# Editing a nanobody against a bacterial pleckstrin homology domain

The target is a pleckstrin homology domain-containing protein from the bacterial family Bacillaceae. The site consists mostly of β-strands, where hydrophobic and aromatic side chains lie among basic ones, with a few loop residues at the edges.

Target sequence: MRFIAQHPYIKVSRQIKWTEQKIIEEELSLILYEDRIETQFHVHYIRDVWDVSYKSTSAGTGLLYLHTRSGVNAFYVKQNPSQFIDHFIKIKASL

Starting nanobody: EVQLVESGGGVVQPGGSLRLSCVASRIPYIILVMAWYRQTPGNQRDWLATIDIDGSTSYADSVKGRFTVSRDNAKNTVYLQMNSLRPEDTALYYCRDNVNDYWGQGTLVTVSS

A model of the two together, with the target as the first chain:
């Protein structure tokens, strides 16, 4: 099944080796299908996603929010997700 | 490893109040979005409240008006003030780094007469 849109997000973690710590950034994808949004570990069916919004935190970075029946899920993004959100809005409007 | 540590749980009578704390330690950054969840045996974790770095909040309908989330960015700490507690609020309460998907160990709240 073909996806409709995708947008990269960043997962930040801390690696401790011996007594040193490093910040690790892993790039993952939000993937929009006709009926769902997939993340690394979760599936969010569109009927359960009430809105997708964006708050900029600094130049070119920000937080993408999925407002779902089960709560709010946030994703750290380094590119403006306007195209992803526009696709979601079109799908949501056709329901 | 990121460490989220909840505290402040305990036993309280119906109508009582508790304040939970969640301290994020061993990280060189302030958590951008923090959330509170709770879980009863045999059930999925239920979302309760979310607070972002500039203080904007959201609440589940079941706790709106009774629970208040707040944060102290200098201490990398998030709080959950729980008022008018009911027996159905009995659960294991978790904080979550909502951006990076890290969870604390949980703190138990028991509301009983």
């Amino acid at each position: 099944m073909r996806f409709i849109a995708q947008h990269p997000y960043i997962k930040v973690s801390r690696q401790i080796k011996w007594t040193e710590q490093k910040i690790i950034e892993e790039e993952l994808s939000l993937i929009l299908y006709e009926d769902r949004i997939e993340t690394q570990f979760h599936v969010h069916y569109i009927r359960d996603v009430w809105d997708v919004s964006y708050k900029s935190t600094s130049a070119g970075t920000g937080l993408l929010y999925l407002h779902t029946r089960s709560g709010v899920n946030a994703f750290y993004v380094k590119q403006n997700p306007s195209q992803f959100i526009d696709h979601f809005i079109k799908i949501k409007a056709s329901l | 490893e990121v460490q989220l540590v909840e505290s402040g749980g305990g036993v309280v009578q119906p109508g009582g109040s508790l304040r939970l704390s969640c301290v994020a330690s061993r990280i060189p950054y302030i958590i951008l979005v923090m959330a509170w969840y709770r879980q009863t045996p045999g059930n999925q974790r239920d979302w309760l409240a979310t607070i972002d770095i500039d203080g904007s909040t959201s609440y589940a309908d079941s706790v709106k008006g009774r629970f208040t989330v707040s944060r102290d960015n200098a201490k990398n700490t998030v709080y959950l003030q729980m008022n008018s507690l009911r027996p159905e609020d009995t659960a294991l309460y978790y904080c979550r780094d909502n951006v990076n998907d890290y969870w604390g160990q949980g703190t138990l709240v028991t509301v009983s007469s």

Numbering runs sequentially along each chain and follows no antibody scheme. Every edit is in the binder, and each trial starts from the running best. All structures and outcomes here are computed predictions, with nothing measured at the bench.

## 1. Y29R, L32D and D101N

The combination of Y29R, L32D and D101N scores below the starting design. In CDR1, Y29 rests on target V12 and L32 on target L63 and Y76, while D101 in CDR3 only grazes the target. The variant has no reliable pose. Placing charges against hydrophobic surface is a plausible cause, though the edits cannot be separated.

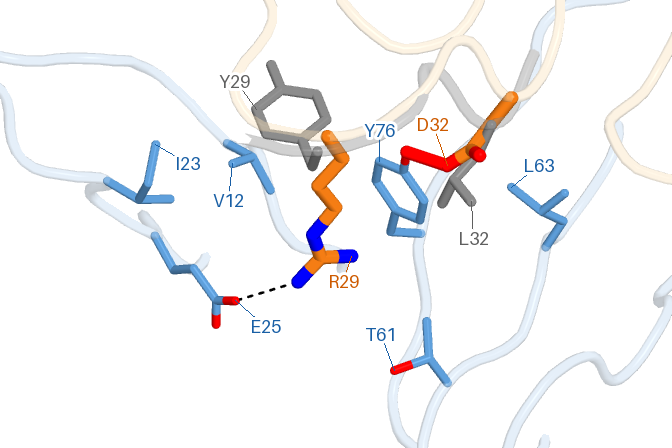
L32D and Y29R near target V12, L63 and Y76, with old side chains gray, new ones orange and target residues blue. Here and below, any dashes link polar atoms that lie close in one sampled model; a bond that most other predictions lack is treated as absent in the text.

## 2. R26S, N100D and Y102R

With R26S, N100D and Y102R, the design scores below the start. R26 in CDR1 makes a backbone hydrogen bond to target R14. In CDR3, N100 touches target V12 and hydrogen-bonds to its backbone, and Y102 lies against target S13. The variant cannot be placed with confidence, so which of these contacts matters is unclear.

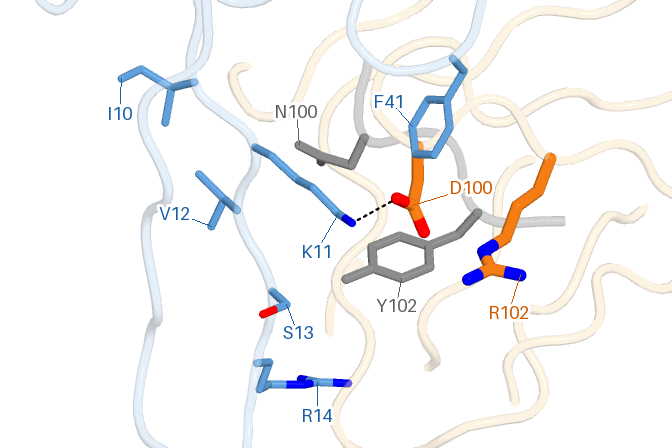
N100D and Y102R beside target K11, V12, S13 and R14.

## 3. R26K, D52S and S58A

R26K, D52S and S58A together score below the start, and the pose becomes uncertain. Lysine keeps the charge at 26, and binder S58 hardly reaches target V72. The likeliest suspect is therefore D52 in CDR2, which forms a salt bridge with target K55 and a hydrogen bond to target Y65. Serine cannot supply that charge.

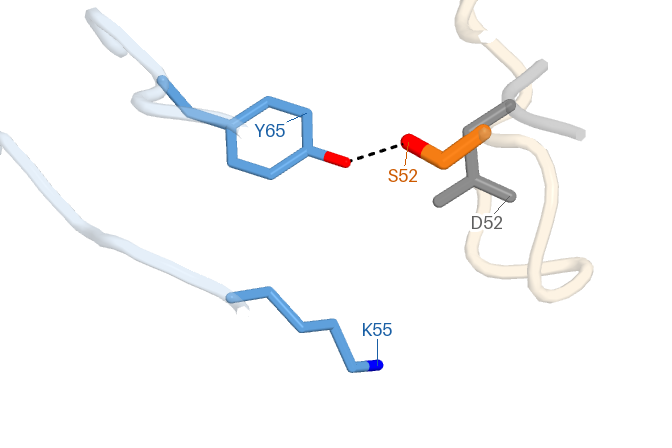
D52S with target K55 and Y65.

## 4. I27E

I27E scores below the start. This CDR1 isoleucine has no consistent contact with the target, and the variant yields no dependable pose, so contacts do not explain the result. I27 may help hold the loop in shape.

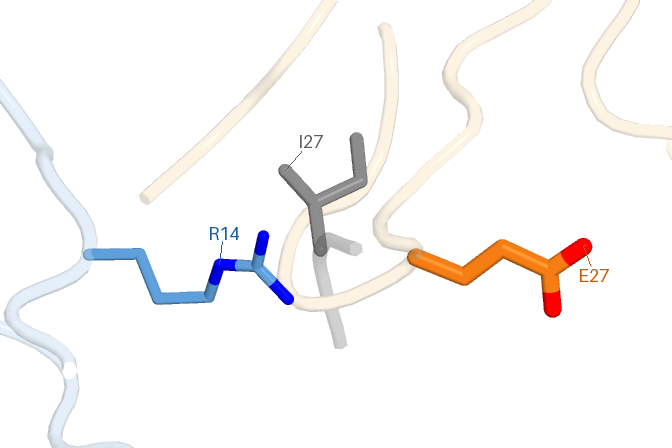
I27E near target R14, with the variant laid onto the earlier design's pose.

## 5. D52I

On its own, D52I scores below the start and leaves the placement unresolved. Isoleucine can neither pair with target K55 nor hydrogen-bond to target Y65. This strengthens the inference that the aspartate's polar contacts help position CDR2.

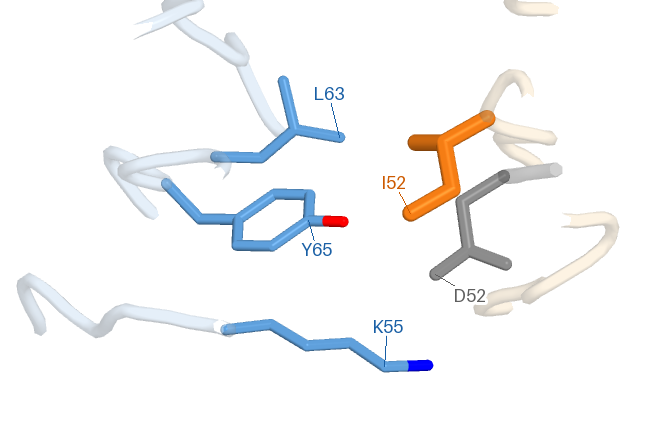
D52I among target K55, L63 and Y65.

## 6. V33F

The V33F variant scores below the start, with no convincing pose. V33 in CDR1 nestles against target L63, Y65 and A74. Phenylalanine is also hydrophobic but much larger, so the problem is probably lack of room.

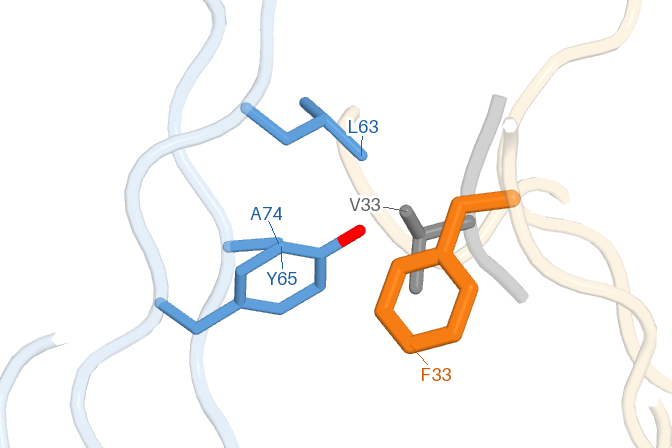
V33F facing target L63, Y65 and A74.

## 7. P28I, T50N and S58F

Together, P28I, T50N and S58F score far above the start and become the running best. In CDR1, P28 touches only target I23, whereas I28 also reaches target R14 and Q21. In CDR2, T50 and S58 merely brush target V72. N50 now hydrogen-bonds to that residue's backbone, and F58 lies against target Y65, H67 and V72, a patch well suited to an aromatic ring.

CDR3 also gains contacts with target A74, while V33 loses touch with target Y65. This trial alone cannot divide the credit.

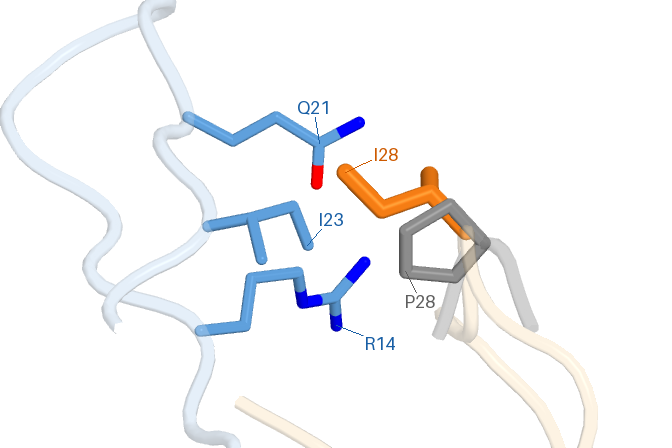
P28I with target R14, Q21 and I23.

## 8. D52N

D52N scores far below the running best, and no trustworthy pose emerges. Asparagine is close to aspartate in size and can still hydrogen-bond, but it is neutral. With serine and isoleucine also faring poorly, the negative charge facing target K55 appears to be the important feature.

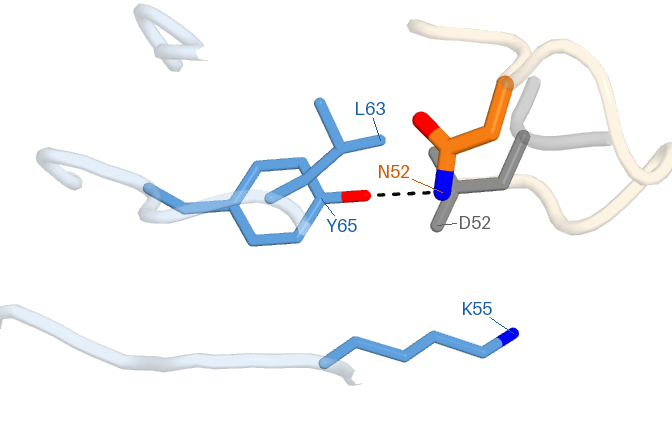
D52N beside target K55, L63 and Y65.

## 9. L32K

With L32K, the design scores far below the running best. Lysine still touches target Y76 but loses leucine's contact with target L63. Elsewhere, I28 parts from target R14 and V99 from target A74. Like the aspartate in trial 1, a charged side chain seems poorly suited to this hydrophobic patch.

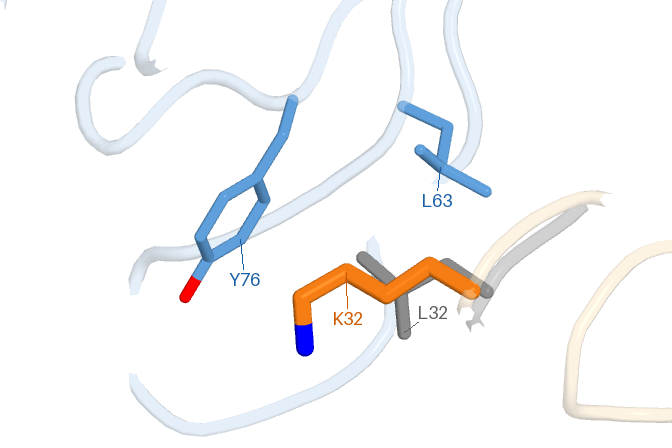
L32K with target L63 and Y76.

## 10. R26W

R26W scores about level with the running best and is not kept. Arginine touches target R14 and makes a backbone hydrogen bond to it, but also brings two positive charges together. Tryptophan removes that repulsion and rests on target R14 and I23. However, the hydrogen bond goes, as do I28's contacts with those same residues, so gains and losses may cancel.

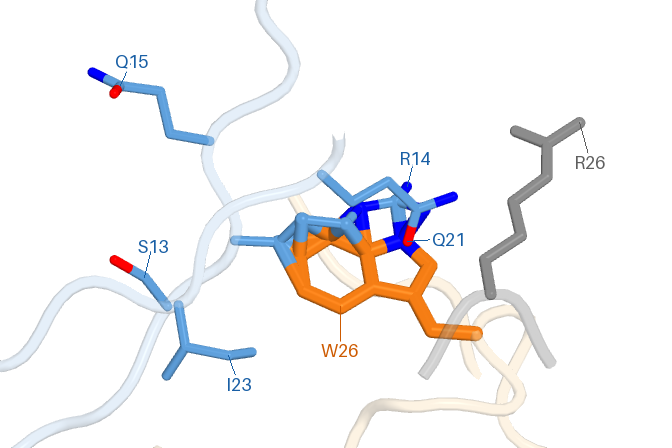
R26W near target R14, Q21 and I23.

## 11. N98Q

N98Q scores above the running best and takes its place. Both amides at this CDR3 position hydrogen-bond to the backbone of target V72 and A74, and the longer glutamine also leans on target N73. The extra reach may improve the fit along this strand, even though framework residue E1 loses its backbone hydrogen bond to target R14.

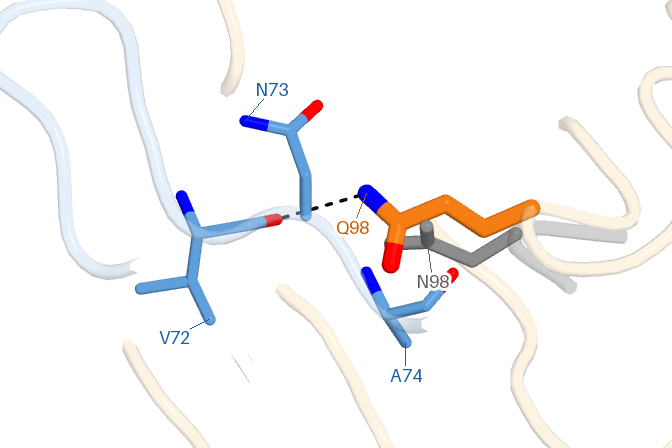
N98Q along target V72, N73 and A74.

## 12. I28P, N50T and Q98V

Combining I28P, N50T and Q98V scores on a par with the running best, which stays. P28 retains only target I23, and T50 gives up the hydrogen bond to target V72. V98 trades glutamine's hydrogen bonds for packing against target N73 and A74. Small gains by binder E1, Y29 and W47 may compensate.

Two edits from trial 7 are undone here without evident cost. That points toward the remaining one, F58, although the change at 98 complicates the comparison.

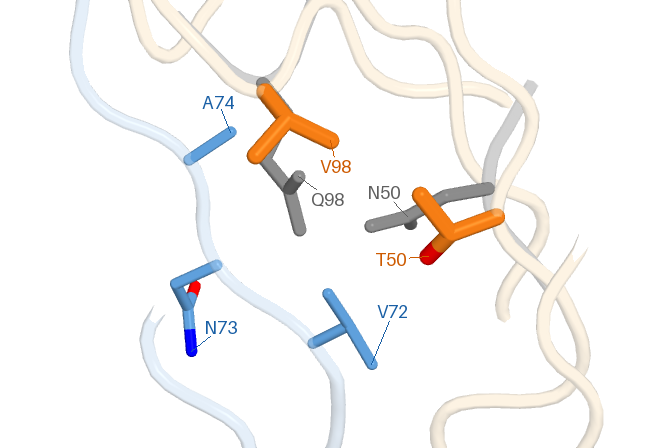
Q98V and N50T with target V72, N73 and A74.

## 13. V33W

V33W scores far below the running best and cannot be positioned reliably. Valine sits against target L63 and A74, and tryptophan is bulkier even than the phenylalanine of trial 6. Both results suggest a tight space that only a compact side chain fits.

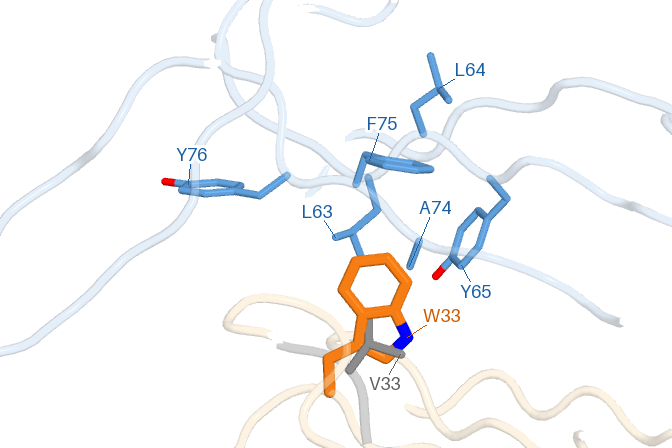
V33W near target L63, Y65, A74 and Y76, with the variant laid onto the earlier design's pose.

## 14. N50T, S56Y and F58S

The CDR2 edits N50T, S56Y and F58S score far below the running best. T50 loses the hydrogen bond to target V72, and Y56 loses serine's hydrogen bond to target K55. Serine at binder position 58 gives up the ring's packing against target Y65, H67 and V72. Q98 also drops its bond to target A74. New contacts from binder I53 and D54 to target T57 and S58 evidently do not make up the difference.

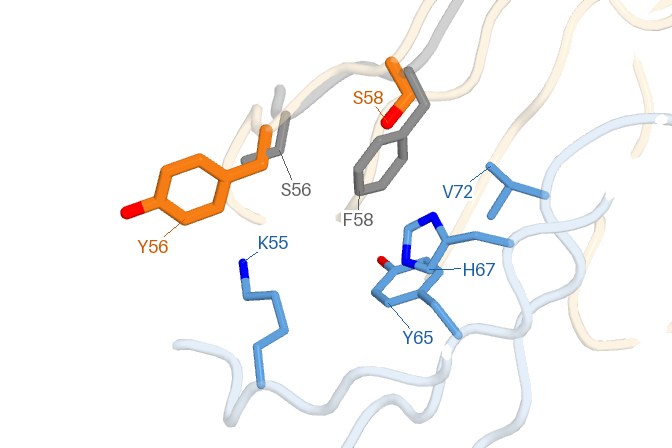
F58S and S56Y with target K55, Y65, H67 and V72.

## 15. N50T

Alone, N50T scores about the same as the running best, so N50 stays. The hydrogen bond to target V72 disappears, as do Q98's contacts with target N73 and A74. Meanwhile, E1 regains target R14, and I53 and D54 reach target T57. The N50 bond thus looks dispensable, and the drop in trial 14 more likely comes from S56Y, F58S or both.

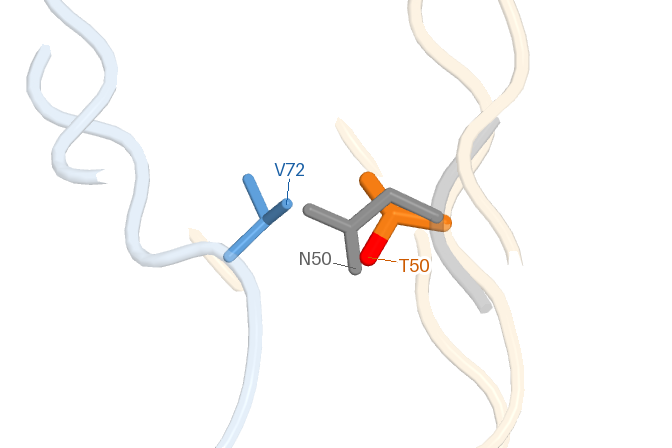
N50T next to target V72.

## 16. N50P, F58I and D101L

A variant carrying N50P, F58I and D101L scores far below the running best, with no credible pose. Proline restricts the backbone and lacks the amide that bonds to target V72. Isoleucine replaces the ring lying on target Y65, H67 and V72. Leucine removes a salt bridge that D101 makes with target K11 in the running best. Any of these could contribute.

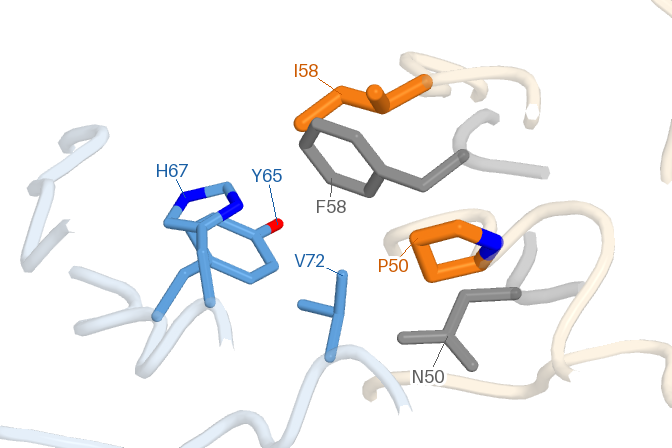
F58I and N50P near target Y65, H67 and V72.

## 17. S56D

S56D scores above the running best and is carried forward. Serine's hydrogen bond to target K55 becomes a salt bridge, so binder D52, D54 and D56 all pair with that lysine. L32 gains target T61, and I53 gains target T57 and A59.

Stronger charge complementarity probably outweighs the loss of D52's bond to target Y65 and Q98's contacts with target N73 and A74. Those last losses also leave the explanation for trial 11 tentative.

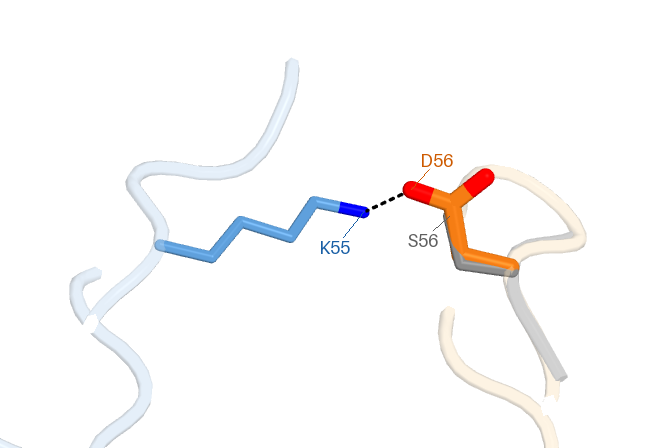
S56D with target K55.

## The final design

The best design overall carries P28I, T50N, S56D, S58F and N98Q. It scores far above the start, and its interface is predicted with confidence.

Final nanobody: EVQLVESGGGVVQPGGSLRLSCVASRIIYIILVMAWYRQTPGNQRDWLANIDIDGDTFYADSVKGRFTVSRDNAKNTVYLQMNSLRPEDTALYYCRDQVNDYWGQGTLVTVSS

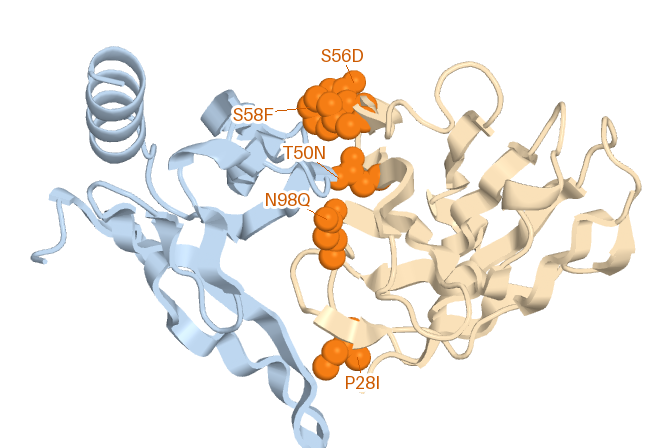
The final complex, with the target pale blue, the binder pale orange and side chains that differ from the start shown as orange spheres.

## What this target wants from a binder

The predictions favor negative charge around target K55. Aspartate at binder position 52 has the strongest support, another at 56 helps, and D54 completes the cluster. They also favor hydrophobic side chains of modest size over target L63, A74 and Y76, with leucine at binder position 32 and valine at 33. Phenylalanine at 58, covering target Y65, H67 and V72, looks valuable, though it is never tested alone.

At 98, glutamine is preferred to asparagine, and valine is tolerated in one combination. Positions 26, 28 and 50 appear more forgiving. Binder Y29 and N100 against target V12, and D101 against target K11, also contribute contacts whose individual worth is unknown.

The changes to avoid, on these predictions, are neutralizing D52, putting a charge at 32, placing a large ring at 33 and replacing I27 with glutamate.